Designing a nanobody against Microbacterium holo-[acyl-carrier-protein] synthase

The target, holo-[acyl-carrier-protein] synthase from Microbacterium: MIIGIGVDMVDIERFEGQIARSPRLMERLFTAHERALPLRSLAARYAAKESLIKALGGSDGVRWQEIEVPRLGERNAPQFVITGDTAATLEARGIAHSHLSLSHDGGLALAYTILESA

The starting binder, a 122-residue nanobody: QVQLQESGGGLVQAGGSLRLSCAASGNTGGIYLSGWYRQAPGKEREFVAGILDSGSTHYADSVKGRFTISRDNAKNTVYLQMNSLKPEDTAVYYCAVFKFSVADPSKIDDYWGQGTQVTVSS

Predicted starting complex, target first:
């Protein structure tokens, strides 16, 4: 059963400008592993985490540092790795599966999240 | 452990040009953003221009089209070309870099230059 759906779209140039103006956003938004990625890939990760929050209906019990979207092999679908209090929040909501799709086109990064029960 | 050496400031007439330089030395690995900021008397420090490790450049609206940030990676130097200068551009200009911490990769370190005065007369 689908519990929630979220979509988010990020203008990559605007995202890069946000980082340039507020450099410490890197510490707040991304895990150490994610920070090694190119900024356009980070824009996609930002969109992914926002789409997850939208699928949950809010940010209560969600910590950005507990959500990671690692780089996987070319043929692998993107995935969330969720830990800590955020994982407990998802479990308490009856969420057993998360699905993530990412796309880039026209200077935009798009993320689409579906949350399912068992 | 990054040292920044700024140069190129001074007095110039309105409509003139200046080129600021910021040479970085020390442990410069992991710099993801180099930028220029300015502070006029009685005002807060404001963003002027930034260049990301990707090469992407970004500008405050007030300087867009007149200022150009660039980088020479071989010299570890960032430049700010300032054209069509206005009296409103008068400020102390600071170079700053932001990098991933070597000791704790979960943290970002920032380093700042001493500032260089730019004065634009009417």
């Amino acid at each position: 059963m689908i519990i929630g759906i979220g979509v988010d779209m990020v203008d990559i140039e605007r995202f890069e400008g946000q980082i340039a103006r507020s450099p410490r956003l890197m510490e707040r938004l991304f895990t150490a592993h994610e920070r090694a990625l190119p900024l356009r890939s980070l824009a996609a990760r930002y969109a992914a985490k926002e789409s997850l929050i939208k699928a949950l209906g809010g940010s209560d019990g969600v910590r950005w540092q507990e959500i990671e979207v690692p780089r996987l092999g070319e043929r692998n679908a993107p995935q969330f790795v969720i830990t800590g209090d955020t994982a407990a929040t998802l479990e308490a909501r009856g969420i057993a599966h998360s699905h993530l799709s990412l796309s880039h086109d026209g200077g935009l990064a798009l993320a689409y999240t579906i949350l399912e029960s068992a | 452990q990054v040292q920044l050496q700024e140069s190129g400031g001074g007095l110039v007439q309105a409509g003139g040009s200046l080129r600021l330089s910021c040479a970085a030395s020390g442990n410069t690995g992991g710099i993801y953003l180099s930028g220029w900021y300015r502070q006029a008397p009685g005002k807060e420090r404001e963003f002027v221009a930034g260049i990301l490790d990707s090469g992407s450049t970004h500008y405050a609206d007030s300087v867009k089209g007149r200022f150009t940030i660039s980088r020479d990676n071989a010299k570890n130097t960032v430049y700010l070309q300032m054209n069509s200068l206005k009296p409103e551009d008068t400020a102390v200009y600071y170079c700053a870099v932001f990098k991933f911490s070597v000791a704790d990769p979960s943290k970002i370190d920032d380093y700042w230059g001493q500032g260089t005065q730019v004065t634009v007369s009417s």

The site was a helical surface of the target. It offered nonpolar contact through Ile19, Ala20, Pro23, Met26 and Leu39, among the acidic Glu13, Glu16 and Glu27 and the basic Arg21, Arg24 and Arg35. The nanobody met it with all three CDR loops and the framework residues Tyr37 and Phe47. Numbering runs sequentially along each chain and follows no antibody scheme.

Every structure and outcome here was computed, and none was measured at the bench. Each step was compared with the baseline, meaning the best design up to that point. Mutated residues always belong to the binder.

Step 1. Tryptophan went in place of both Leu33 in CDR1 and Asp109 in CDR3. The leucine had rested on the target's Ala20 and Pro23, while the aspartate had no steady contact. Predicted affinity decreased. Trp33 kept the leucine's contacts and hydrogen-bonded to the Ala20 backbone, and Trp109 only grazed Arg24. Elsewhere, the binder's Ile108 lost its backbone hydrogen bond to Glu27, so the added bulk may have shifted CDR3. The mutations were dropped.

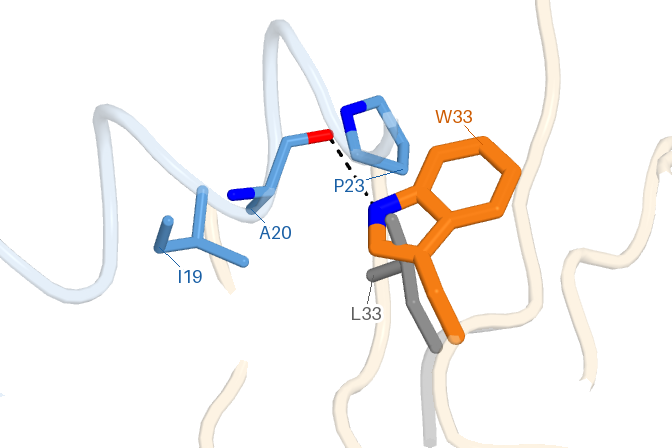
Tryptophan in place of Leu33 near Ile19, Ala20 and Pro23, with the old side chain gray, the new one orange and target residues blue. These views use one predicted model apiece and draw its polar contacts as dashes; some don't hold up in repeat predictions, and the text doesn't count them.

Step 2. This variant had valine in place of Tyr32 (CDR1) and isoleucine in place of His58 (CDR2). The tyrosine had hydrogen-bonded to the backbone of the target's Pro23 and touched Met26, and the histidine had lain across Glu13, Glu16, Gly17 and Ala20. Computed binding went down sharply, and no reliable complex emerged. Both mutations traded a ring for a branched aliphatic group, and isoleucine probably suited the acidic patch poorly, though either could have been responsible.

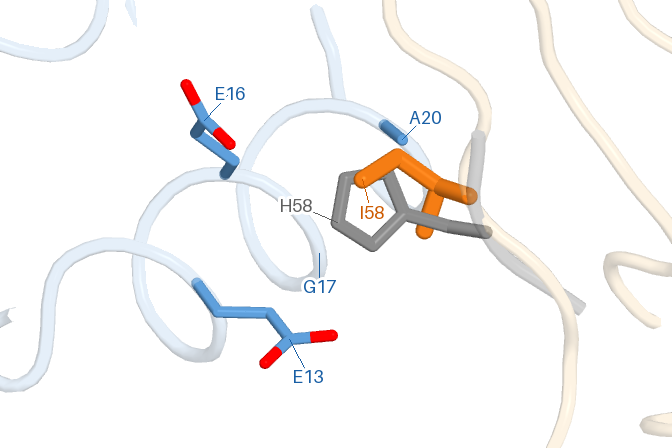
Isoleucine in place of His58, with the target's Glu13, Glu16, Gly17 and Ala20.

Step 3. Phenylalanine went in place of Tyr32, and asparagine in place of both Gly30 (CDR1) and Ser106 (CDR3). Tyr32 had engaged the target's Pro23 and Met26, Ser106 had bonded to Arg35 through its backbone, and Gly30 had no lasting contact. The design was predicted to bind better and became the baseline. Phe32 gave up the hydrogen bond and lay against Pro23 and Met26, Asn106 kept the backbone bond, and Asn30 stayed clear of the target. A plain ring plausibly suited those nonpolar neighbors, but the gain belonged to the three mutations together.

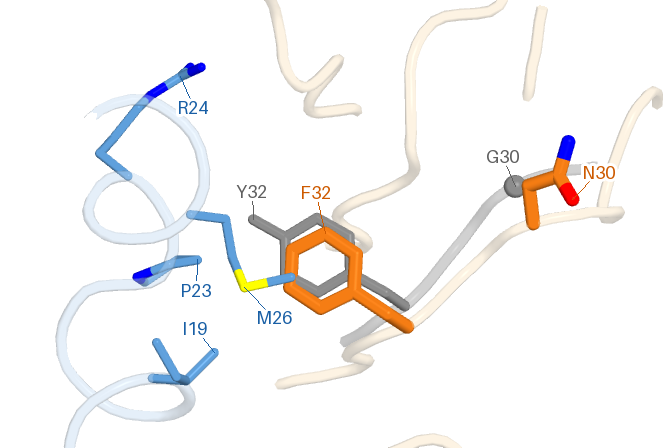
Phenylalanine in place of Tyr32 and asparagine in place of Gly30, with the target's Ile19, Pro23, Arg24 and Met26.

Step 4. Tyrosine in place of Ser56 came with leucine in place of both Tyr59 and Phe98. In CDR2, Ser56 had hydrogen-bonded to the target's Glu16, and the Tyr59 backbone to Arg21. In CDR3, Phe98 had rested on Pro23. Predicted affinity decreased greatly, leaving no trustworthy pose to inspect. Tyrosine may have been too large for the serine's spot, and leucine lacked the flat face that an aromatic ring offers a proline.

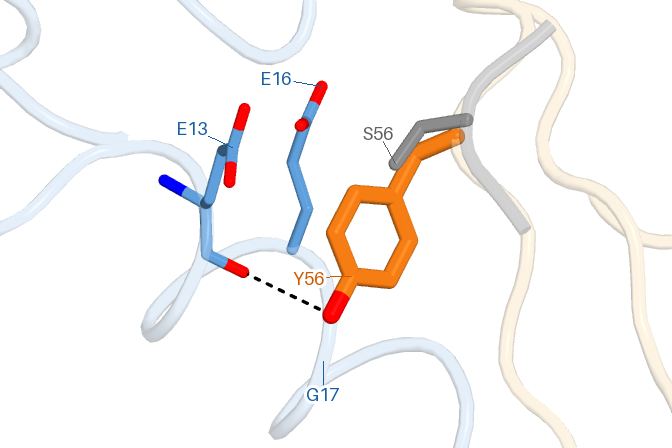
Tyrosine in place of Ser56, beside the target's Glu13, Glu16 and Gly17.

Step 5. Next came asparagine in place of His58 and tryptophan in place of Ile108 in CDR3. His58 had covered the target's Glu13, Glu16, Gly17 and Ala20. Ile108 had pressed against Met26 and Glu27 while its backbone bonded to Arg24 and Glu27. The variant was predicted to bind far worse and could not be placed with confidence. Together with step 2, this hinted that position 58 needed histidine's combination of a ring and polarity, although a bulky tryptophan could also have disturbed CDR3.

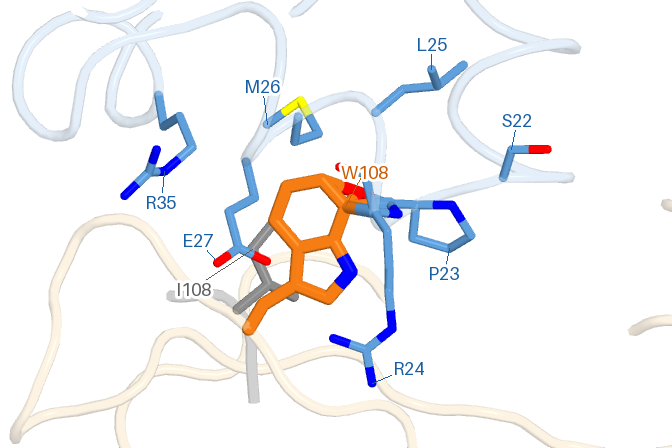
Tryptophan in place of Ile108, with target residues including Arg24, Met26, Glu27 and Arg35.

Step 6. Serine returned in place of Asn106, whose backbone had bonded to the target's Arg35, and arginine went in place of Ile108, which had gripped Arg24, Met26 and Glu27. Computed binding went down. Ser106 kept its backbone bond. Arg108 formed a salt bridge with Glu27, but lost the isoleucine's backbone bonds and Met26 contact and put positive charge close to Arg24. The binder's Asp110 also lost its salt bridge to Arg24. The new ion pair apparently could not pay for all this, and the baseline stood.

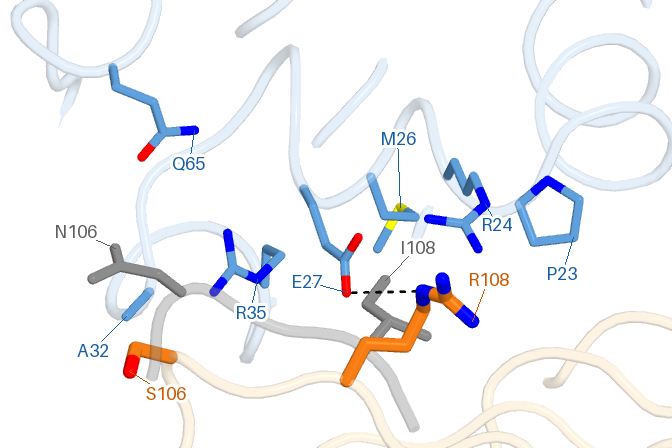
Arginine in place of Ile108 and serine in place of Asn106, with the target's Arg24, Met26, Glu27 and Arg35 among the residues drawn.

Step 7. The mutations were histidine in place of Leu52 (CDR2), leucine in place of Lys107 and serine in place of Asp110 (both CDR3). Leu52 had touched the target's Glu16 and Leu39, Lys107 had skimmed Glu27 and Arg35, and Asp110 had paired with Arg24. Predicted affinity was essentially unchanged, so the baseline stayed. His52 additionally reached Ile19 and Ala20 and bonded to the Glu16 backbone. Leu107 remained peripheral, Ser110 held Arg24 by a hydrogen bond, and Phe32 slipped off Pro23. Gains at position 52 may have offset losses elsewhere.

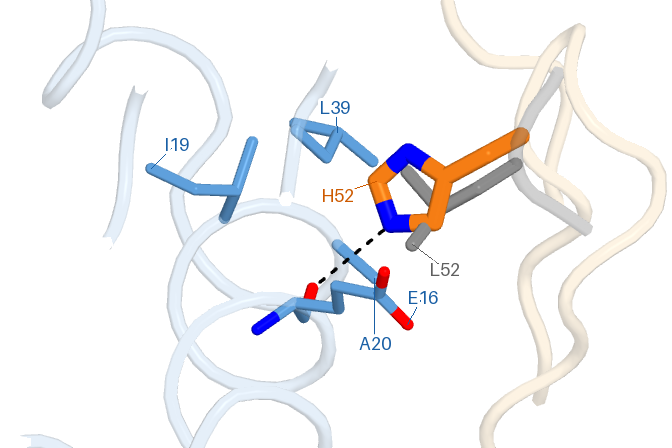
Histidine in place of Leu52, with the target's Glu16, Ile19, Ala20 and Leu39.

Step 8. Lysine in place of Leu52 was paired with tryptophan in place of Phe100 in CDR3. The leucine had contacted the target's Glu16 and Leu39, and the phenylalanine Met26 and Arg35. Computed binding went down steeply, with no dependable model of the complex. Lysine might have paired with Glu16, but it also brought charge to a largely nonpolar spot, and tryptophan may have crowded Met26 and Arg35.

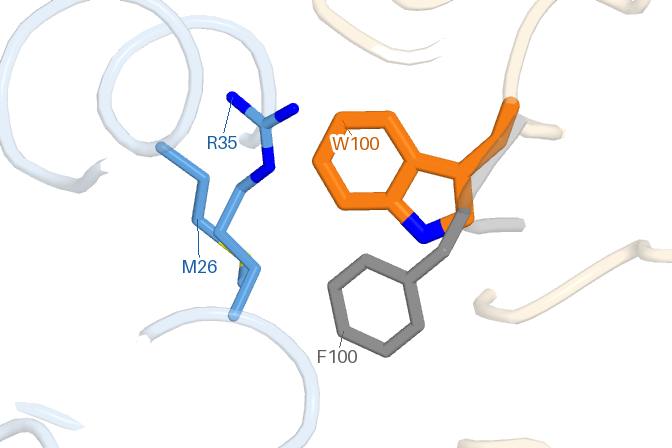
Tryptophan in place of Phe100, near the target's Met26 and Arg35.

Step 9. Methionine went in place of Phe98, which had leaned on the target's Pro23, and threonine in place of Asp110, the partner of Arg24. The design was predicted to bind much worse, and its position on the target was uncertain. Since serine at 110 had been tolerated in step 7, the missing ring at 98 was the likelier cause, though threonine's branching could have mattered too.

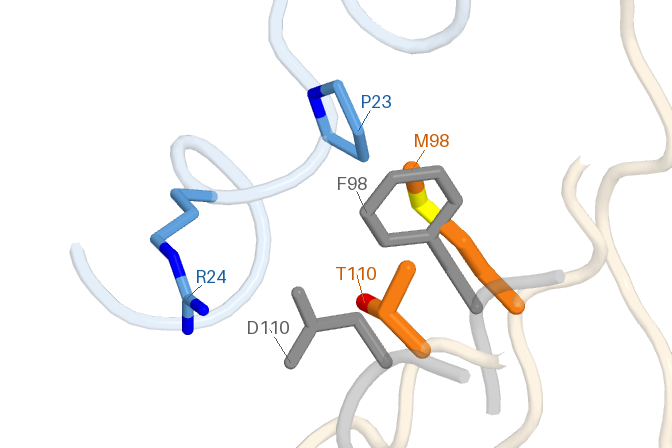
Methionine in place of Phe98 and threonine in place of Asp110, with the target's Pro23 and Arg24.

Step 10. This step used proline in place of Ser56 and leucine in place of Phe98, residues that had contacted the target's Glu16 and Pro23 respectively. Predicted affinity decreased drastically, and no convincing pose was found. Proline cannot donate a hydrogen bond and may have distorted CDR2. All three variants lacking Phe98 had now fared very poorly, although each carried other mutations as well.

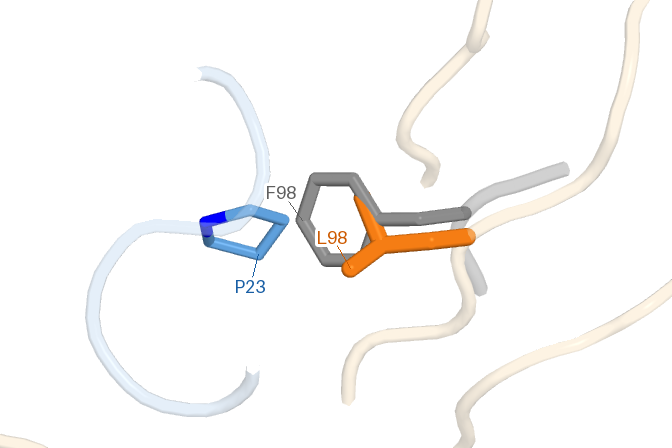
Leucine in place of Phe98, next to the target's Pro23.

Step 11. Glutamate in place of Leu33 was combined with tryptophan in place of Phe100 and serine in place of Lys107. Leu33 had sat on the target's Ala20 and Pro23, Phe100 on Met26 and Arg35, and Lys107 had brushed Glu27 and Arg35. Computed binding went down by a wide margin, without a credible complex. Burying a carboxylate against alanine and proline was probably costly, and Trp100, shared with step 8, was again a suspect.

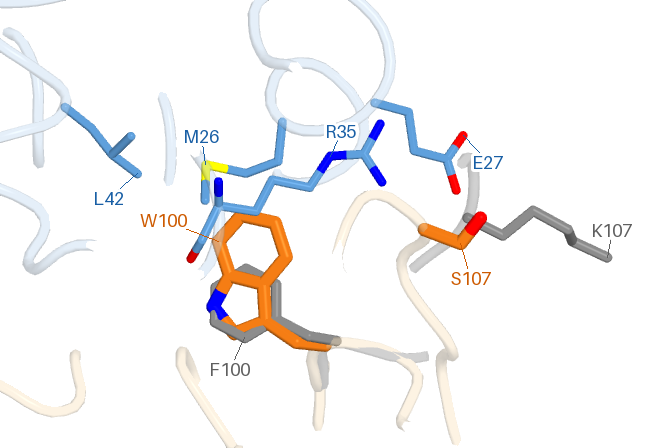
Tryptophan in place of Phe100 and serine in place of Lys107, overlaid on the baseline pose with the target's Met26, Glu27, Arg35 and Leu42.

Step 12. CDR3 received tyrosine in place of Pro105 and glutamine in place of Asp110. The proline's backbone had bonded to the target's Arg35, and the aspartate had formed the salt bridge with Arg24. The variant was predicted to bind worse. Tyr105 made no steady contact and Gln110 hardly reached Arg24. Loosening the loop's hold on both arginines was the likely reason, and the baseline was kept.

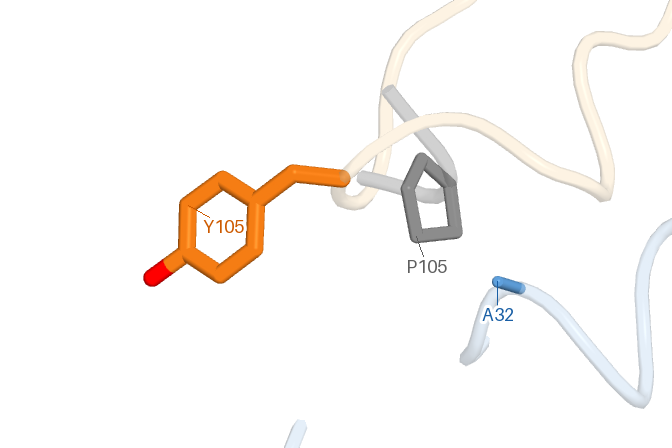
Tyrosine in place of Pro105, shown with the target's Ala32.

Step 13. Arginine went in place of both Leu33 and Ser56, with valine in place of Leu52. Leu33 had touched the target's Ala20 and Pro23, Leu52 had spanned Glu16 and Leu39, and Ser56 had bonded to Glu16. Predicted affinity decreased severely, and the binder had no well-defined placement. Despite the nearby glutamates, long charged side chains may not have fitted these close contacts, and valine may have been too short to reach Leu39.

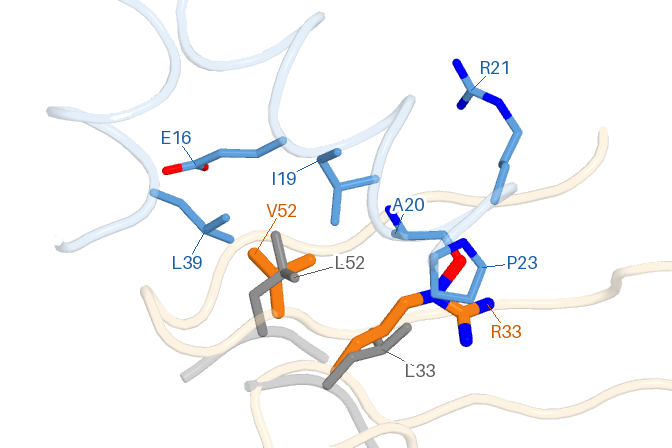
Arginine in place of Leu33 and valine in place of Leu52, with target residues including Glu16, Ala20, Pro23 and Leu39.

Step 14. Phenylalanine in place of Leu52 came with asparagine in place of Phe100. The leucine had contacted the target's Glu16 and Leu39, and the old phenylalanine Met26 and Arg35. Computed binding went up, making this the new baseline. Phe52 covered Glu16, Ile19, Ala20 and Leu39, much as histidine had, and Asn100 hydrogen-bonded to Arg35. The binder's His58 gained a hydrogen bond to Glu16 but left Ala20, and Phe32 left Pro23. The ring probably filled its nonpolar patch more fully while the small amide suited the arginine, but neither mutation was tested alone.

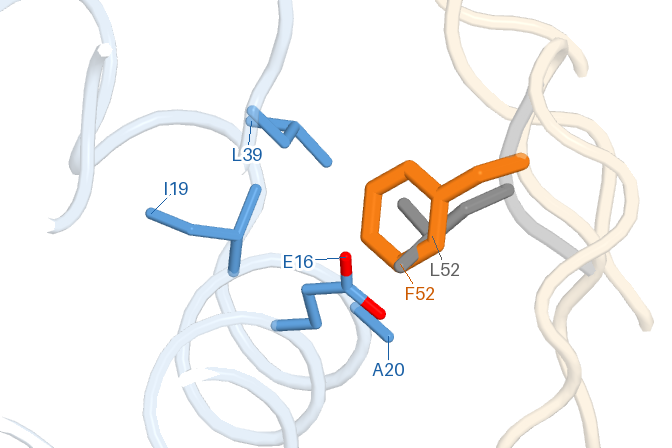
Phenylalanine in place of Leu52, with the target's Glu16, Ile19, Ala20 and Leu39.

Step 15. Asparagine went in place of Asp53, a CDR2 residue with no steady contact, and tryptophan in place of Ile108, which had engaged the target's Arg24, Met26 and Glu27. The design was predicted to bind worse and was set aside. Asn53 also stayed off the target. Trp108 lay against Arg24 and Glu27, but the backbone bonds and Met26 contact were gone. As with arginine in step 6, a larger side chain seemed to unseat the loop's main chain.

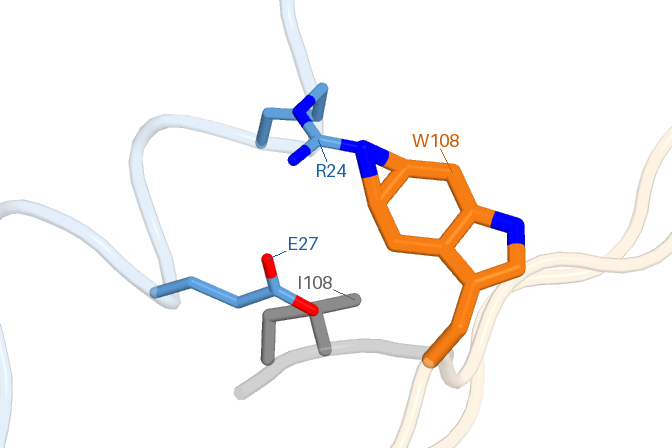
Tryptophan in place of Ile108 near the target's Arg24 and Glu27, with the old binder overlaid on the new pose.

Step 16. This variant had leucine in place of Phe32, isoleucine in place of Leu33 and serine in place of Asn106. Phe32 had rested on the target's Met26 and Leu33 on Ala20 and Pro23, while Asn106 by now only brushed Glu27, Ala32 and Arg35. Predicted affinity decreased, so none was carried forward. Leu32 retained Met26, Ile33 traded Ala20 for Ile19, and Ser106 remained marginal. The binder's His58 regained Ala20, and Ile108 reached Arg35. These contacts did not clearly explain the loss.

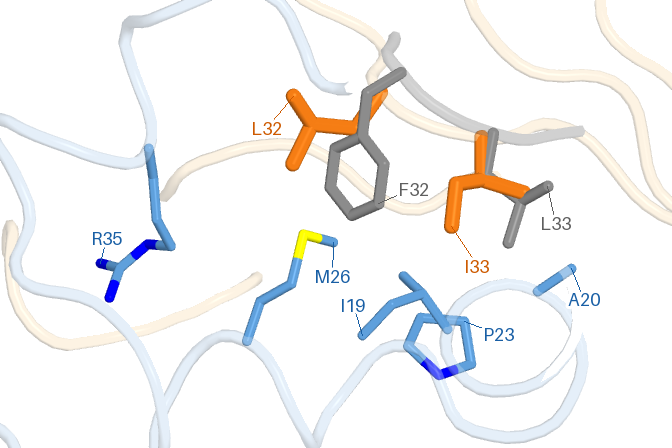
Isoleucine in place of Leu33 and leucine in place of Phe32, with the target's Ile19, Ala20, Pro23, Met26 and Arg35.

Step 17. Serine went in place of Pro105, whose backbone had bonded to the target's Arg35, and leucine in place of Asp110, which had paired with Arg24. Computed binding went down. Ser105 preserved the backbone bond and the binder's Ile108 picked up Pro23, but Leu110 scarcely touched Arg24. Leaving that arginine without a polar partner was a plausible cause, as was losing proline's stiffness in the loop.

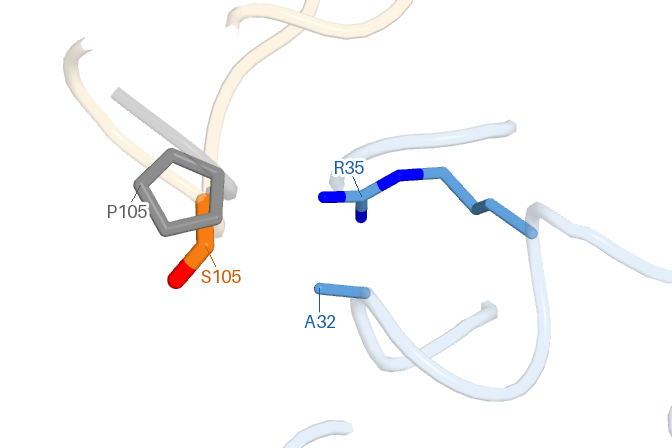
Serine in place of Pro105, with the target's Ala32 and Arg35.

The best design overall came from step 14. It carried Asn30, Phe32, Phe52, Asn100 and Asn106, had a confidently modelled interface, and was predicted to bind far better than the starting nanobody.

Its sequence: QVQLQESGGGLVQAGGSLRLSCAASGNTGNIFLSGWYRQAPGKEREFVAGIFDSGSTHYADSVKGRFTISRDNAKNTVYLQMNSLKPEDTAVYYCAVFKNSVADPNKIDDYWGQGTQVTVSS

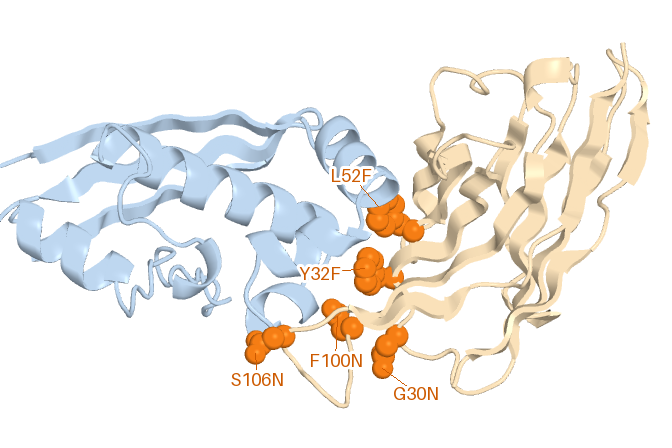
The whole final complex, with the target pale blue, the binder pale orange and the side chains that differ from the start as orange spheres.

Because mutations always came in groups, the preferences at single positions are inferences. Over the target's nonpolar stretch, the predictions favor uncharged side chains of the right shape: Phe52 across Ile19, Ala20 and Leu39, Leu33 on Ala20 and Pro23, Phe98 on Pro23, and Phe32 on Met26. Around the target's Glu16 they favor the hydrogen bonding of small Ser56 and ring-shaped His58. The binder's Tyr37, Phe47 and Tyr59 complete the hold on Ala20 and Arg21.

In CDR3, the predictions favor compact Ile108 against Met26, with its backbone bonded to Arg24 and Glu27. They also favor polar partners for the target's arginines: Asn100 and the Pro105 backbone for Arg35, and Asp110 for Arg24, though serine there was tolerated in one combination. They argue against charge at 33 or 52, bulk at 56, 100 or 108, and giving up the rings at 32, 58 or 98. Even a new salt bridge or hydrogen bond came with lower predicted affinity when the backbone bonds of Ile108 were disturbed.